The target is an ATP synthase F1 complex delta/epsilon subunit N-terminal domain-containing protein from unclassified Candidatus Omnitrophota.

Target sequence: MPIINIISIHKVIYKGRAESIILPGDTGVFEVMAFHKNIMSRLLRGNIEVDGTHFPIARGVVKVEGNTVTAVVEEE

Starting antibody Fv, numbered sequentially along each chain: VH: QVQLVQSGAEVKKTGSSVKVSCKASGYPLTLSNVHWVRQAPGQALEWMGHFRRFEGTAKYNDKFKGRVTLTVDRSMSTAYMELSSLRSEDTAMYYCKTTAGNDEYWGQGTMVTVSS VL: DIVMTQSPDSLAVSLGERATINCKSSQSLLASDNDLDMLTWYQQKPGQPPKLLIYWADMRASGVPDRFSGSGSGTDFTLTISSLQAEDVAVYYCQNDLGNPKTFGQGTKVEIK

Predicted structure:
Amino acid sequence: MPIINIISIHKVIYKGRAESIILPGDTGVFEVMAFHKNIMSRLLRGNIEVDGTHFPIARGVVKVEGNTVTAVVEEE
Amino acid sequence: QVQLVQSGAEVKKTGSSVKVSCKASGYPLTLSNVHWVRQAPGQALEWMGHFRRFEGTAKYNDKFKGRVTLTVDRSMSTAYMELSSLRSEDTAMYYCKTTAGNDEYWGQGTMVTVSS
Amino acid sequence: DIVMTQSPDSLAVSLGERATINCKSSQSLLASDNDLDMLTWYQQKPGQPPKLLIYWADMRASGVPDRFSGSGSGTDFTLTISSLQAEDVAVYYCQNDLGNPKTFGQGTKVEIK
Repeated sequence: MPIINIISIHKVIYKGRAESIILPGDTGVFEVMAFHKNIMSRLLRGNIEVDGTHFPIARGVVKVEGNTVTAVVEEE
Repeated sequence: QVQLVQSGAEVKKTGSSVKVSCKASGYPLTLSNVHWVRQAPGQALEWMGHFRRFEGTAKYNDKFKGRVTLTVDRSMSTAYMELSSLRSEDTAMYYCKTTAGNDEYWGQGTMVTVSS
Repeated sequence: DIVMTQSPDSLAVSLGERATINCKSSQSLLASDNDLDMLTWYQQKPGQPPKLLIYWADMRASGVPDRFSGSGSGTDFTLTISSLQAEDVAVYYCQNDLGNPKTFGQGTKVEIK
């Protein structure tokens, strides 16, 4: 399972495991699961979904490296 | 609270099929992947496969590929596992499971008994 | 398929004593990108579904008492119950959480001596 870190300038919003992470990317909504290819993407206004739990964001950046997903975001 | 409620026990003949339902309350199944695990009486747990919510497709344990079909009805927040060409060794408790971050939710189990 | 082998198959332990369960995988469960061992432990009581105890080899799930601990890495893992309680009588399973299929160990039955 991937590890997801959702971070803002103020706090860690979420840190833990997830089977499925759905991200509002600048080229479309995409899913990260275990062993997703390494990417970096801009995040648009929308929700990061961590196994169905919604984390609303205004914008951000995500890095996927191996089984670690790190999103640096501005909250709504 | 999240609950997964499965359909009732089934008694089936060899060569027939069974379809087990798994309905979520308090959490839409359309928001996560659903896994199916079985356990024959007195035996270990055996992973059957999962339905991938985002892709809308299933991945199967090769042991069961060709006999197992996993689906999700989004409007009813219900997952289904269908096992065809039943054999006596398919007699088992069948569980649905979903992961929600650091938590896991399991259905109560559905006993399927296969007899000739 | 990754084969998961537990030992012993059954274990009798006096109340308040330590129970130790071993699990071996046929392949390393270490995910190199994040240095996490993708090994999960479940507890199953009669007539109930499995309950998540430990994930990532050593992280206790929510609501799991401190007497449960996981250790090990790579191919060799251990579940320890430091002071066995009556409610800990169950079958314990390890699971490969690295690859598909997500294979389980054969289980270890823990009883009060």

All structures and binding effects here are computed predictions, and experiments might show something different.

## Candidate 1: light-chain D33T

Light-chain Asp33, in CDR-L1, rests against target Gly66. Replacing it with threonine is predicted to leave the stability of the complex about the same. Thr33 lies against target Phe35 instead, so one modest contact may simply replace another. The starting design remains the template.

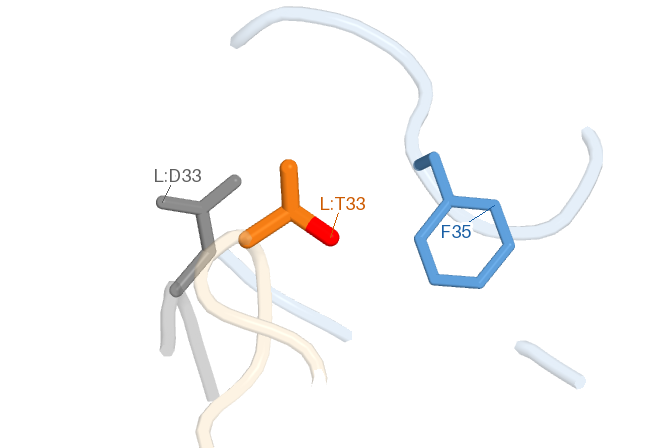
Light-chain D33T near target Phe35, with the old binder laid onto the new pose, the old side chain gray, the new one orange and the target residue blue. Only one of the repeated predictions is pictured each time, with dashes for its possible hydrogen bonds; only those that persist from model to model count as bonds in the text.

## Candidate 2: heavy-chain N102L

Heavy-chain Asn102, in CDR-H3, hydrogen-bonds to the backbone of target Arg17. Leucine here is predicted to destabilize the complex greatly, and the template stays. No reliable pose emerges, but a plausible cause is that leucine, though similar in size, has no polar group to offer that backbone.

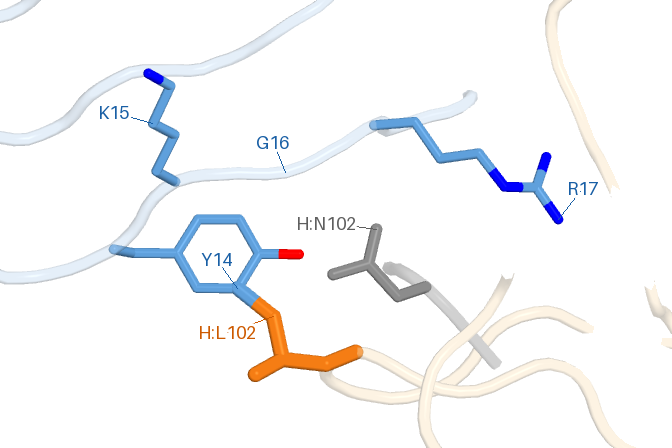
Heavy-chain N102L with target Tyr14, Lys15, Gly16 and Arg17.

## Candidate 3: heavy-chain S32R + light-chain N100D

Heavy-chain Ser32, in CDR-H1, only grazes target Asp51, and light-chain Asn100, in CDR-L3, has no consistent partner on the target. Together the mutations are predicted to stabilize the complex, and both enter the template.

Heavy-chain Arg32 hydrogen-bonds to the backbone of target Asp51, while light-chain Asp100 takes over from light-chain Leu98 against target Phe35. Light-chain Asp33 and Asn34 also gain hydrogen bonds to target Thr68. Arginine's reach and positive charge may suit its acidic neighbor, but neither mutation can be credited alone.

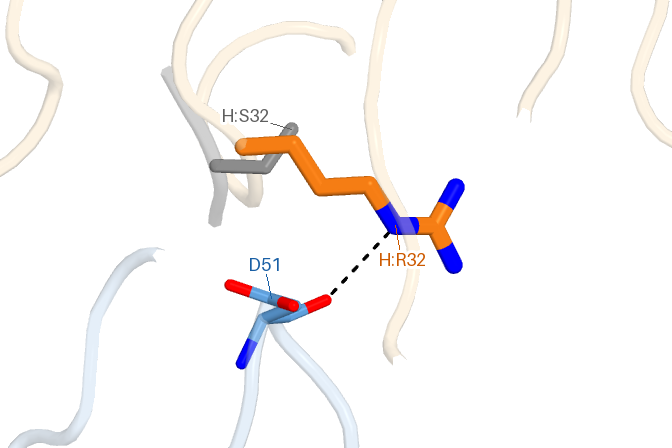
Heavy-chain S32R beside target Asp51.

## Candidate 4: light-chain D33S

Light-chain Asp33 now lies against target Gly66 and Asn67, hydrogen-bonding to the backbone of Asn67 and Thr68 and to the Thr68 side chain. The change to serine is predicted to stabilize the complex and is carried forward.

Ser33 bonds to the backbone of target Glu65 and Asn67 and keeps the bond to the Thr68 side chain. A small hydroxyl that can both donate and accept probably fits this turn better than a carboxylate does, especially near an acidic residue.

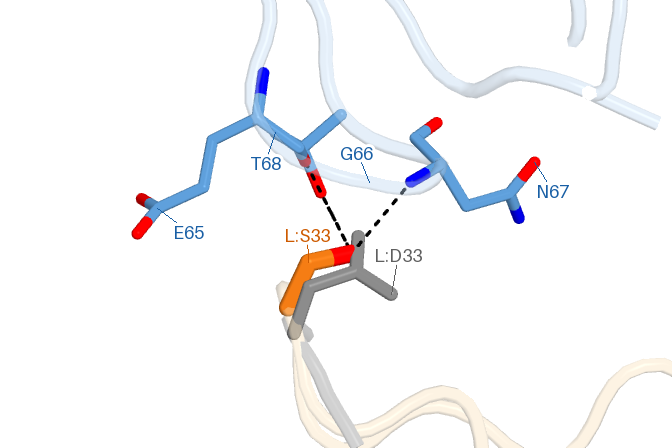
Light-chain D33S with target Glu65, Gly66, Asn67 and Thr68.

## Candidate 5: heavy-chain R52E + light-chain L98I

Heavy-chain Arg52, in CDR-H2, leans on target Met33, and light-chain Leu98, in CDR-L3, brushes target Phe35. The pair of mutations is predicted to destabilize the complex severely and is dropped.

The modelled pose is too uncertain to read. Arg52 forms a salt bridge with target Glu31 in the starting design, so repulsion after charge reversal is a reasonable suspect, although L98I may contribute.

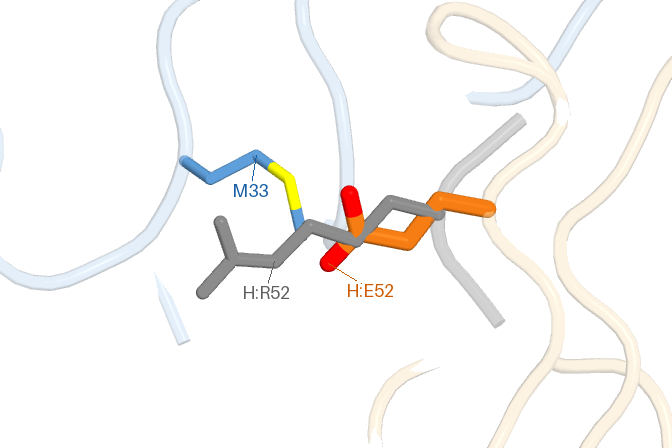
Heavy-chain R52E beside target Met33.

## Candidate 6: heavy-chain L31F + F54K

Heavy-chain Leu31, in CDR-H1, contacts target Gly52 and shares a backbone hydrogen bond with it. Heavy-chain Phe54, in CDR-H2, nestles against target Ile22, Val29, Phe30 and Glu31. This candidate is predicted to destabilize the complex greatly, so the template stands.

There is no dependable pose to inspect. Lysine probably cannot replace an aromatic ring on this largely hydrophobic patch, though the added bulk of L31F could also matter.

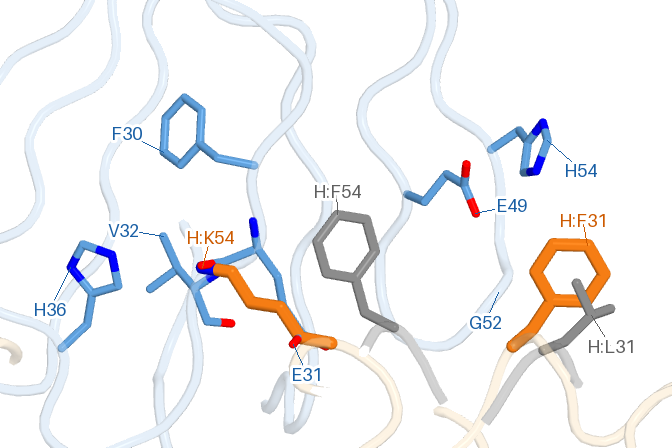
Heavy-chain L31F + F54K laid onto the earlier design's pose, with target residues including Phe30, Glu31, Glu49 and Gly52.

## Candidate 7: heavy-chain T99Y

Heavy-chain Thr99, in CDR-H3, touches target Met1. Tyrosine in its place is predicted to stabilize the complex, and this candidate becomes the template.

Tyr99 spans target Met1 and Glu19. Heavy-chain Asn33 gains a hydrogen bond to that glutamate, heavy-chain Arg32 settles against target Asp51, and light-chain Met38 meets target Met1, while heavy-chain Leu31 loses its packing against target Gly52. The larger ring likely fills space that threonine leaves open and helps seat its neighbors.

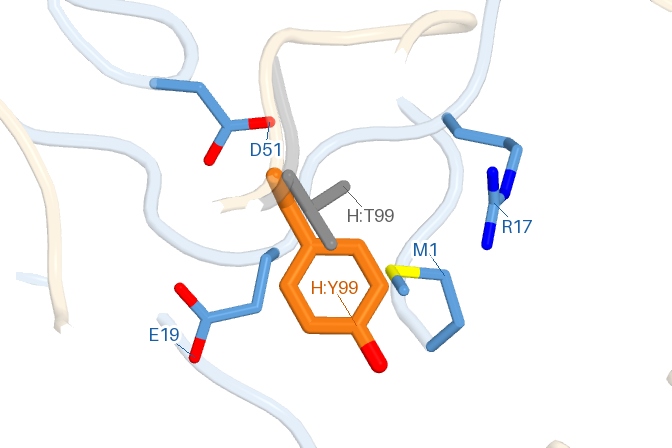
Heavy-chain T99Y among target Met1, Arg17, Glu19 and Asp51.

## Candidate 8: light-chain S33A

Light-chain Ser33 hydrogen-bonds to the backbone of target Glu65 and Asn67 and to the side chains of Asn67 and Thr68. Alanine is predicted to destabilize the complex sharply and is not kept.

Ala33 has no lasting contact with the target. Light-chain Asn34, Met38 and Asp100 lose contacts too, despite heavy-chain gains at target Arg17. Since only a hydroxyl is removed, that group appears to anchor the loop.

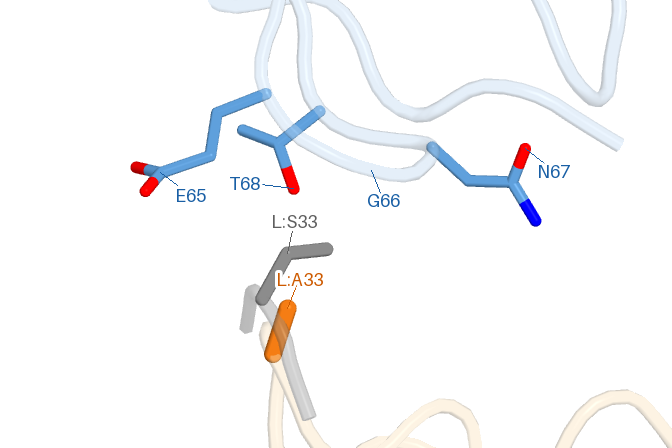
Light-chain S33A with target Glu65 through Thr68.

## Candidate 9: light-chain S33A + L98Y

Light-chain Ser33, bonded to target Glu65, Asn67 and Thr68, again becomes alanine, while light-chain Leu98, at the edge of target Phe35, becomes tyrosine. The combination is predicted to destabilize the complex greatly, leaving the template unchanged.

Tyr98 does pack against target Phe35, but Ala33 only skims target Thr68. The added aromatic contact apparently cannot make up for the missing hydrogen bonds.

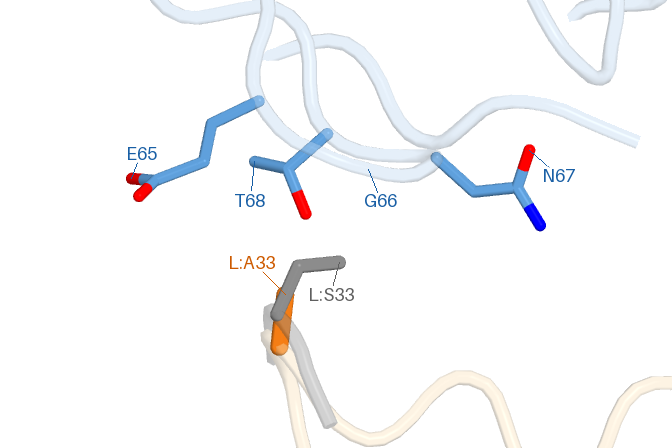
The light-chain S33A mutation of this pair, beside target Glu65, Gly66, Asn67 and Thr68.

## Candidate 10: heavy-chain L31R

Heavy-chain Leu31 now makes only glancing contact with target Asp51 and Gly52. With arginine, predicted stability is essentially unchanged, and the template keeps leucine.

Arg31 grazes the same residues and target His54, while heavy-chain Arg32 and light-chain Met38 lose some packing. The side chain at this position seems peripheral in the current template.

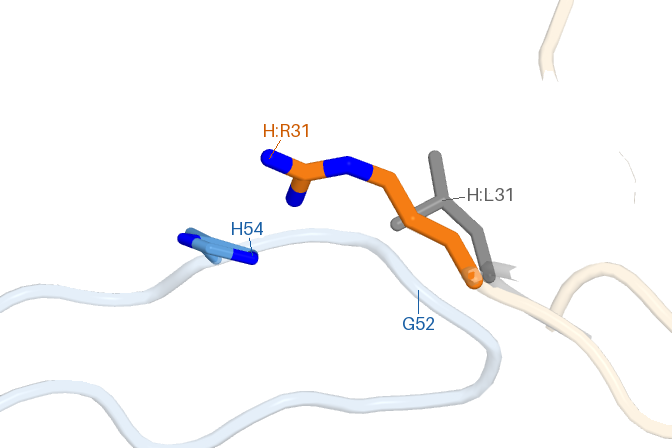
Heavy-chain L31R near target Gly52 and His54.

## Candidate 11: light-chain L98E

Light-chain Leu98, which scarcely reaches target Phe35, becomes glutamate. The mutation is predicted neither to stabilize nor to destabilize the complex appreciably, and is not adopted. Glu98 lightly touches target Phe35 and Asn67, and probably stays exposed enough for its charge to be tolerated.

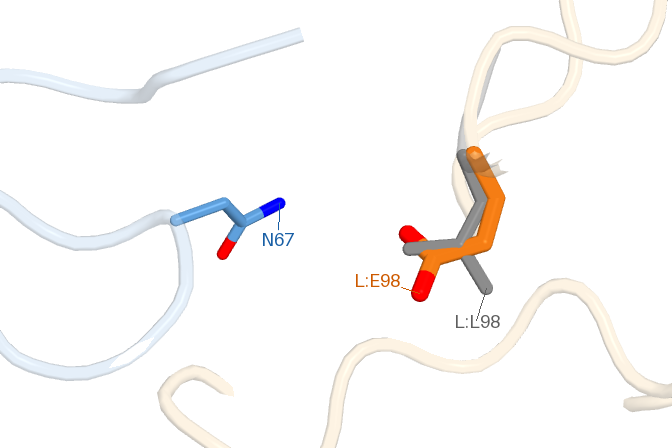
Light-chain L98E near target Asn67.

## Candidate 12: heavy-chain N33P

Heavy-chain Asn33, in CDR-H1, both packs against and hydrogen-bonds to target Glu19. Proline is predicted to destabilize the complex strongly, so asparagine stays.

Pro33 contacts target Glu19 and Ser20 but cannot donate a hydrogen bond. The salt bridge from heavy-chain Arg52 to target Glu31 disappears, as does the bond from heavy-chain Gly101 to target Asp51. The missing donor and a constrained backbone likely outweigh some new packing elsewhere.

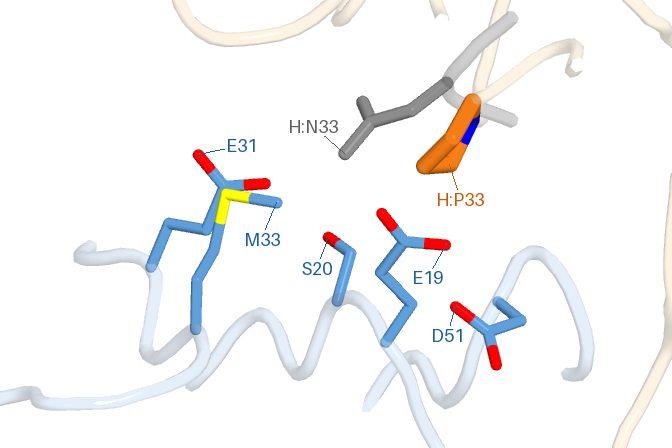
Heavy-chain N33P with target Glu19, Ser20, Glu31, Met33 and Asp51.

## Candidate 13: heavy-chain N33K

The same heavy-chain Asn33, partner of target Glu19, now becomes lysine. This is predicted to destabilize the complex greatly, and the template is retained.

No trustworthy pose shows why. Lysine's charge complements glutamate, so its failure alongside proline's suggests that the site needs a compact hydrogen-bonding group in a particular geometry.

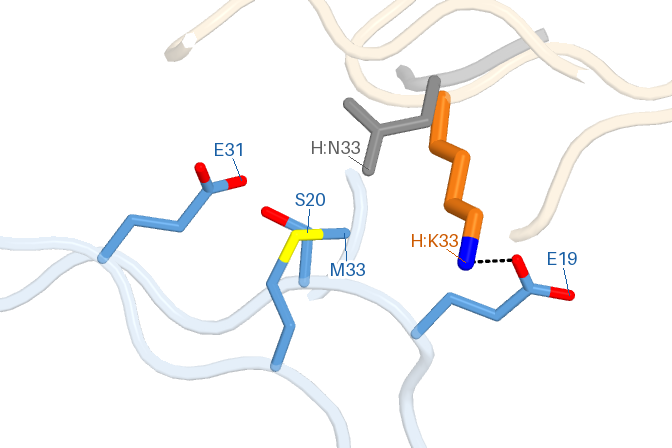
Heavy-chain N33K with target Glu19, Ser20, Glu31 and Met33.

## Candidate 14: heavy-chain L31R + light-chain N34G

Heavy-chain Leu31 sits loosely by target Asp51 and Gly52, whereas light-chain Asn34, in CDR-L1, hydrogen-bonds to target Asn67 and Thr68. Mutating both is predicted to destabilize the complex, and neither change is kept.

Arg31 gains a hydrogen bond to target His54, but Gly34 makes no steady contact, and light-chain Ser33 loses its bond to the backbone of target Glu65. Because L31R alone is about neutral, N34G is the likelier cause, perhaps by removing the amide and loosening the loop.

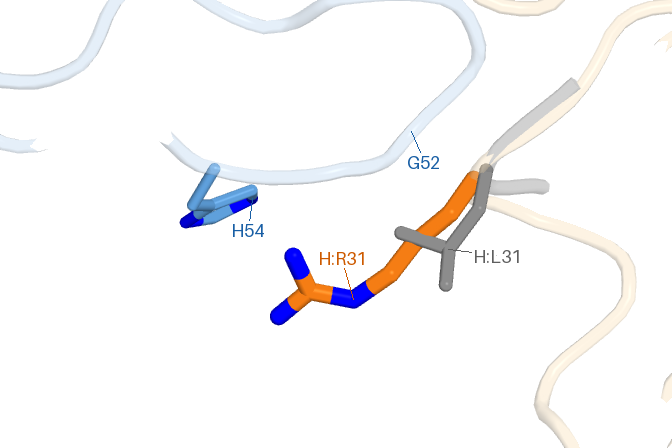
The heavy-chain L31R mutation of this pair, with target Gly52 and His54.

## Candidate 15: light-chain L36E + L98Y

Light-chain Leu36, in CDR-L1, rests on target Ile3, and light-chain Leu98 just reaches target Phe35. These mutations are predicted to destabilize the complex and are set aside.

Glu36 still meets target Ile3 and Tyr98 lies against target Phe35. However, light-chain Ser33 and Asn34 lose bonds to the target Asn67 side chain, and light-chain Asp100 leaves Phe35. A carboxylate probably makes a poor partner for isoleucine, though neither mutation is tested alone.

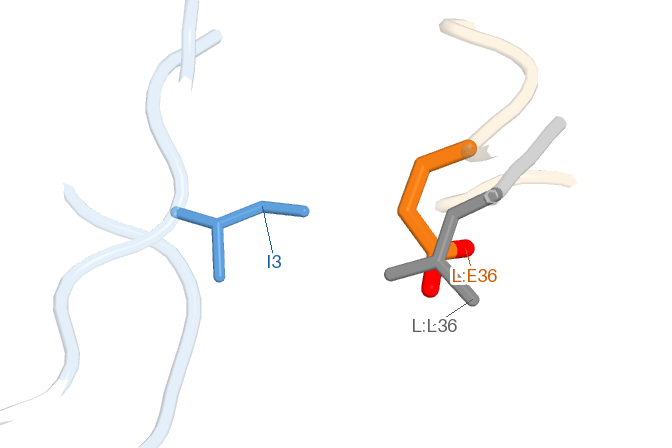
Light-chain L36E against target Ile3.

## The final design

The best design overall carries heavy-chain S32R + T99Y and light-chain D33S + N100D. Together these are predicted to stabilize the complex greatly relative to the start, and the interface is modelled with confidence.

Final sequence: VH: QVQLVQSGAEVKKTGSSVKVSCKASGYPLTLRNVHWVRQAPGQALEWMGHFRRFEGTAKYNDKFKGRVTLTVDRSMSTAYMELSSLRSEDTAMYYCKTYAGNDEYWGQGTMVTVSS VL: DIVMTQSPDSLAVSLGERATINCKSSQSLLASSNDLDMLTWYQQKPGQPPKLLIYWADMRASGVPDRFSGSGSGTDFTLTISSLQAEDVAVYYCQNDLGDPKTFGQGTKVEIK

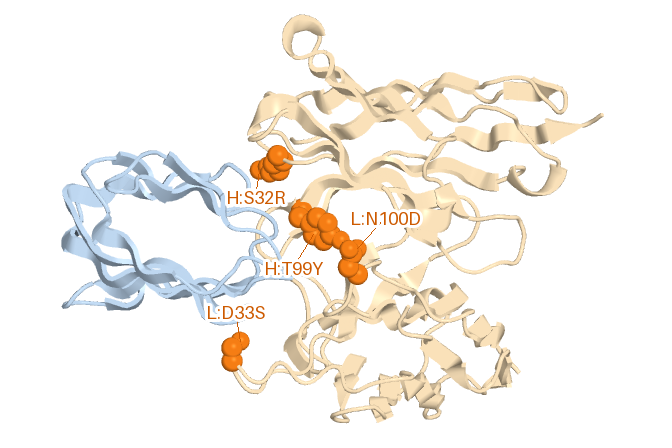
The whole final complex, with the target pale blue, the binder pale orange and the side chains that differ from the start as orange spheres.

## What this target wants

On the heavy chain, the predictions favor a large aromatic residue at position 99, covering target Met1 and Glu19, and compact polar groups at Asn33 and Asn102, facing target Glu19 and the Arg17 backbone. Heavy-chain Phe54 covers the hydrophobic patch around target Ile22, Val29 and Phe30, while heavy-chain Arg32, Arg52 and Arg53 meet the acidic target residues Asp51, Glu31 and Glu49, respectively. Support for this phenylalanine and these arginines comes only from paired mutations or modelled contacts.

On the light chain, the predictions favor serine's small hydroxyl at position 33 and probably an amide at 34, bonding to the target turn from Glu65 to Thr68. Hydrophobic light-chain Leu36, Met38 and Trp56 gather around target Ile3, and light-chain Asp100 contacts target Phe35. Light-chain Asp97 and heavy-chain Glu104, both untested, form salt bridges with target Arg17.

The predictions disfavor removing these hydrogen-bonding groups or placing proline or lysine at heavy-chain 33. Less certainly, they disfavor charges on the hydrophobic contacts and an acid at heavy-chain 52. Arginine at heavy-chain 31 and glutamate at light-chain 98 are each tolerated, but bring no predicted gain.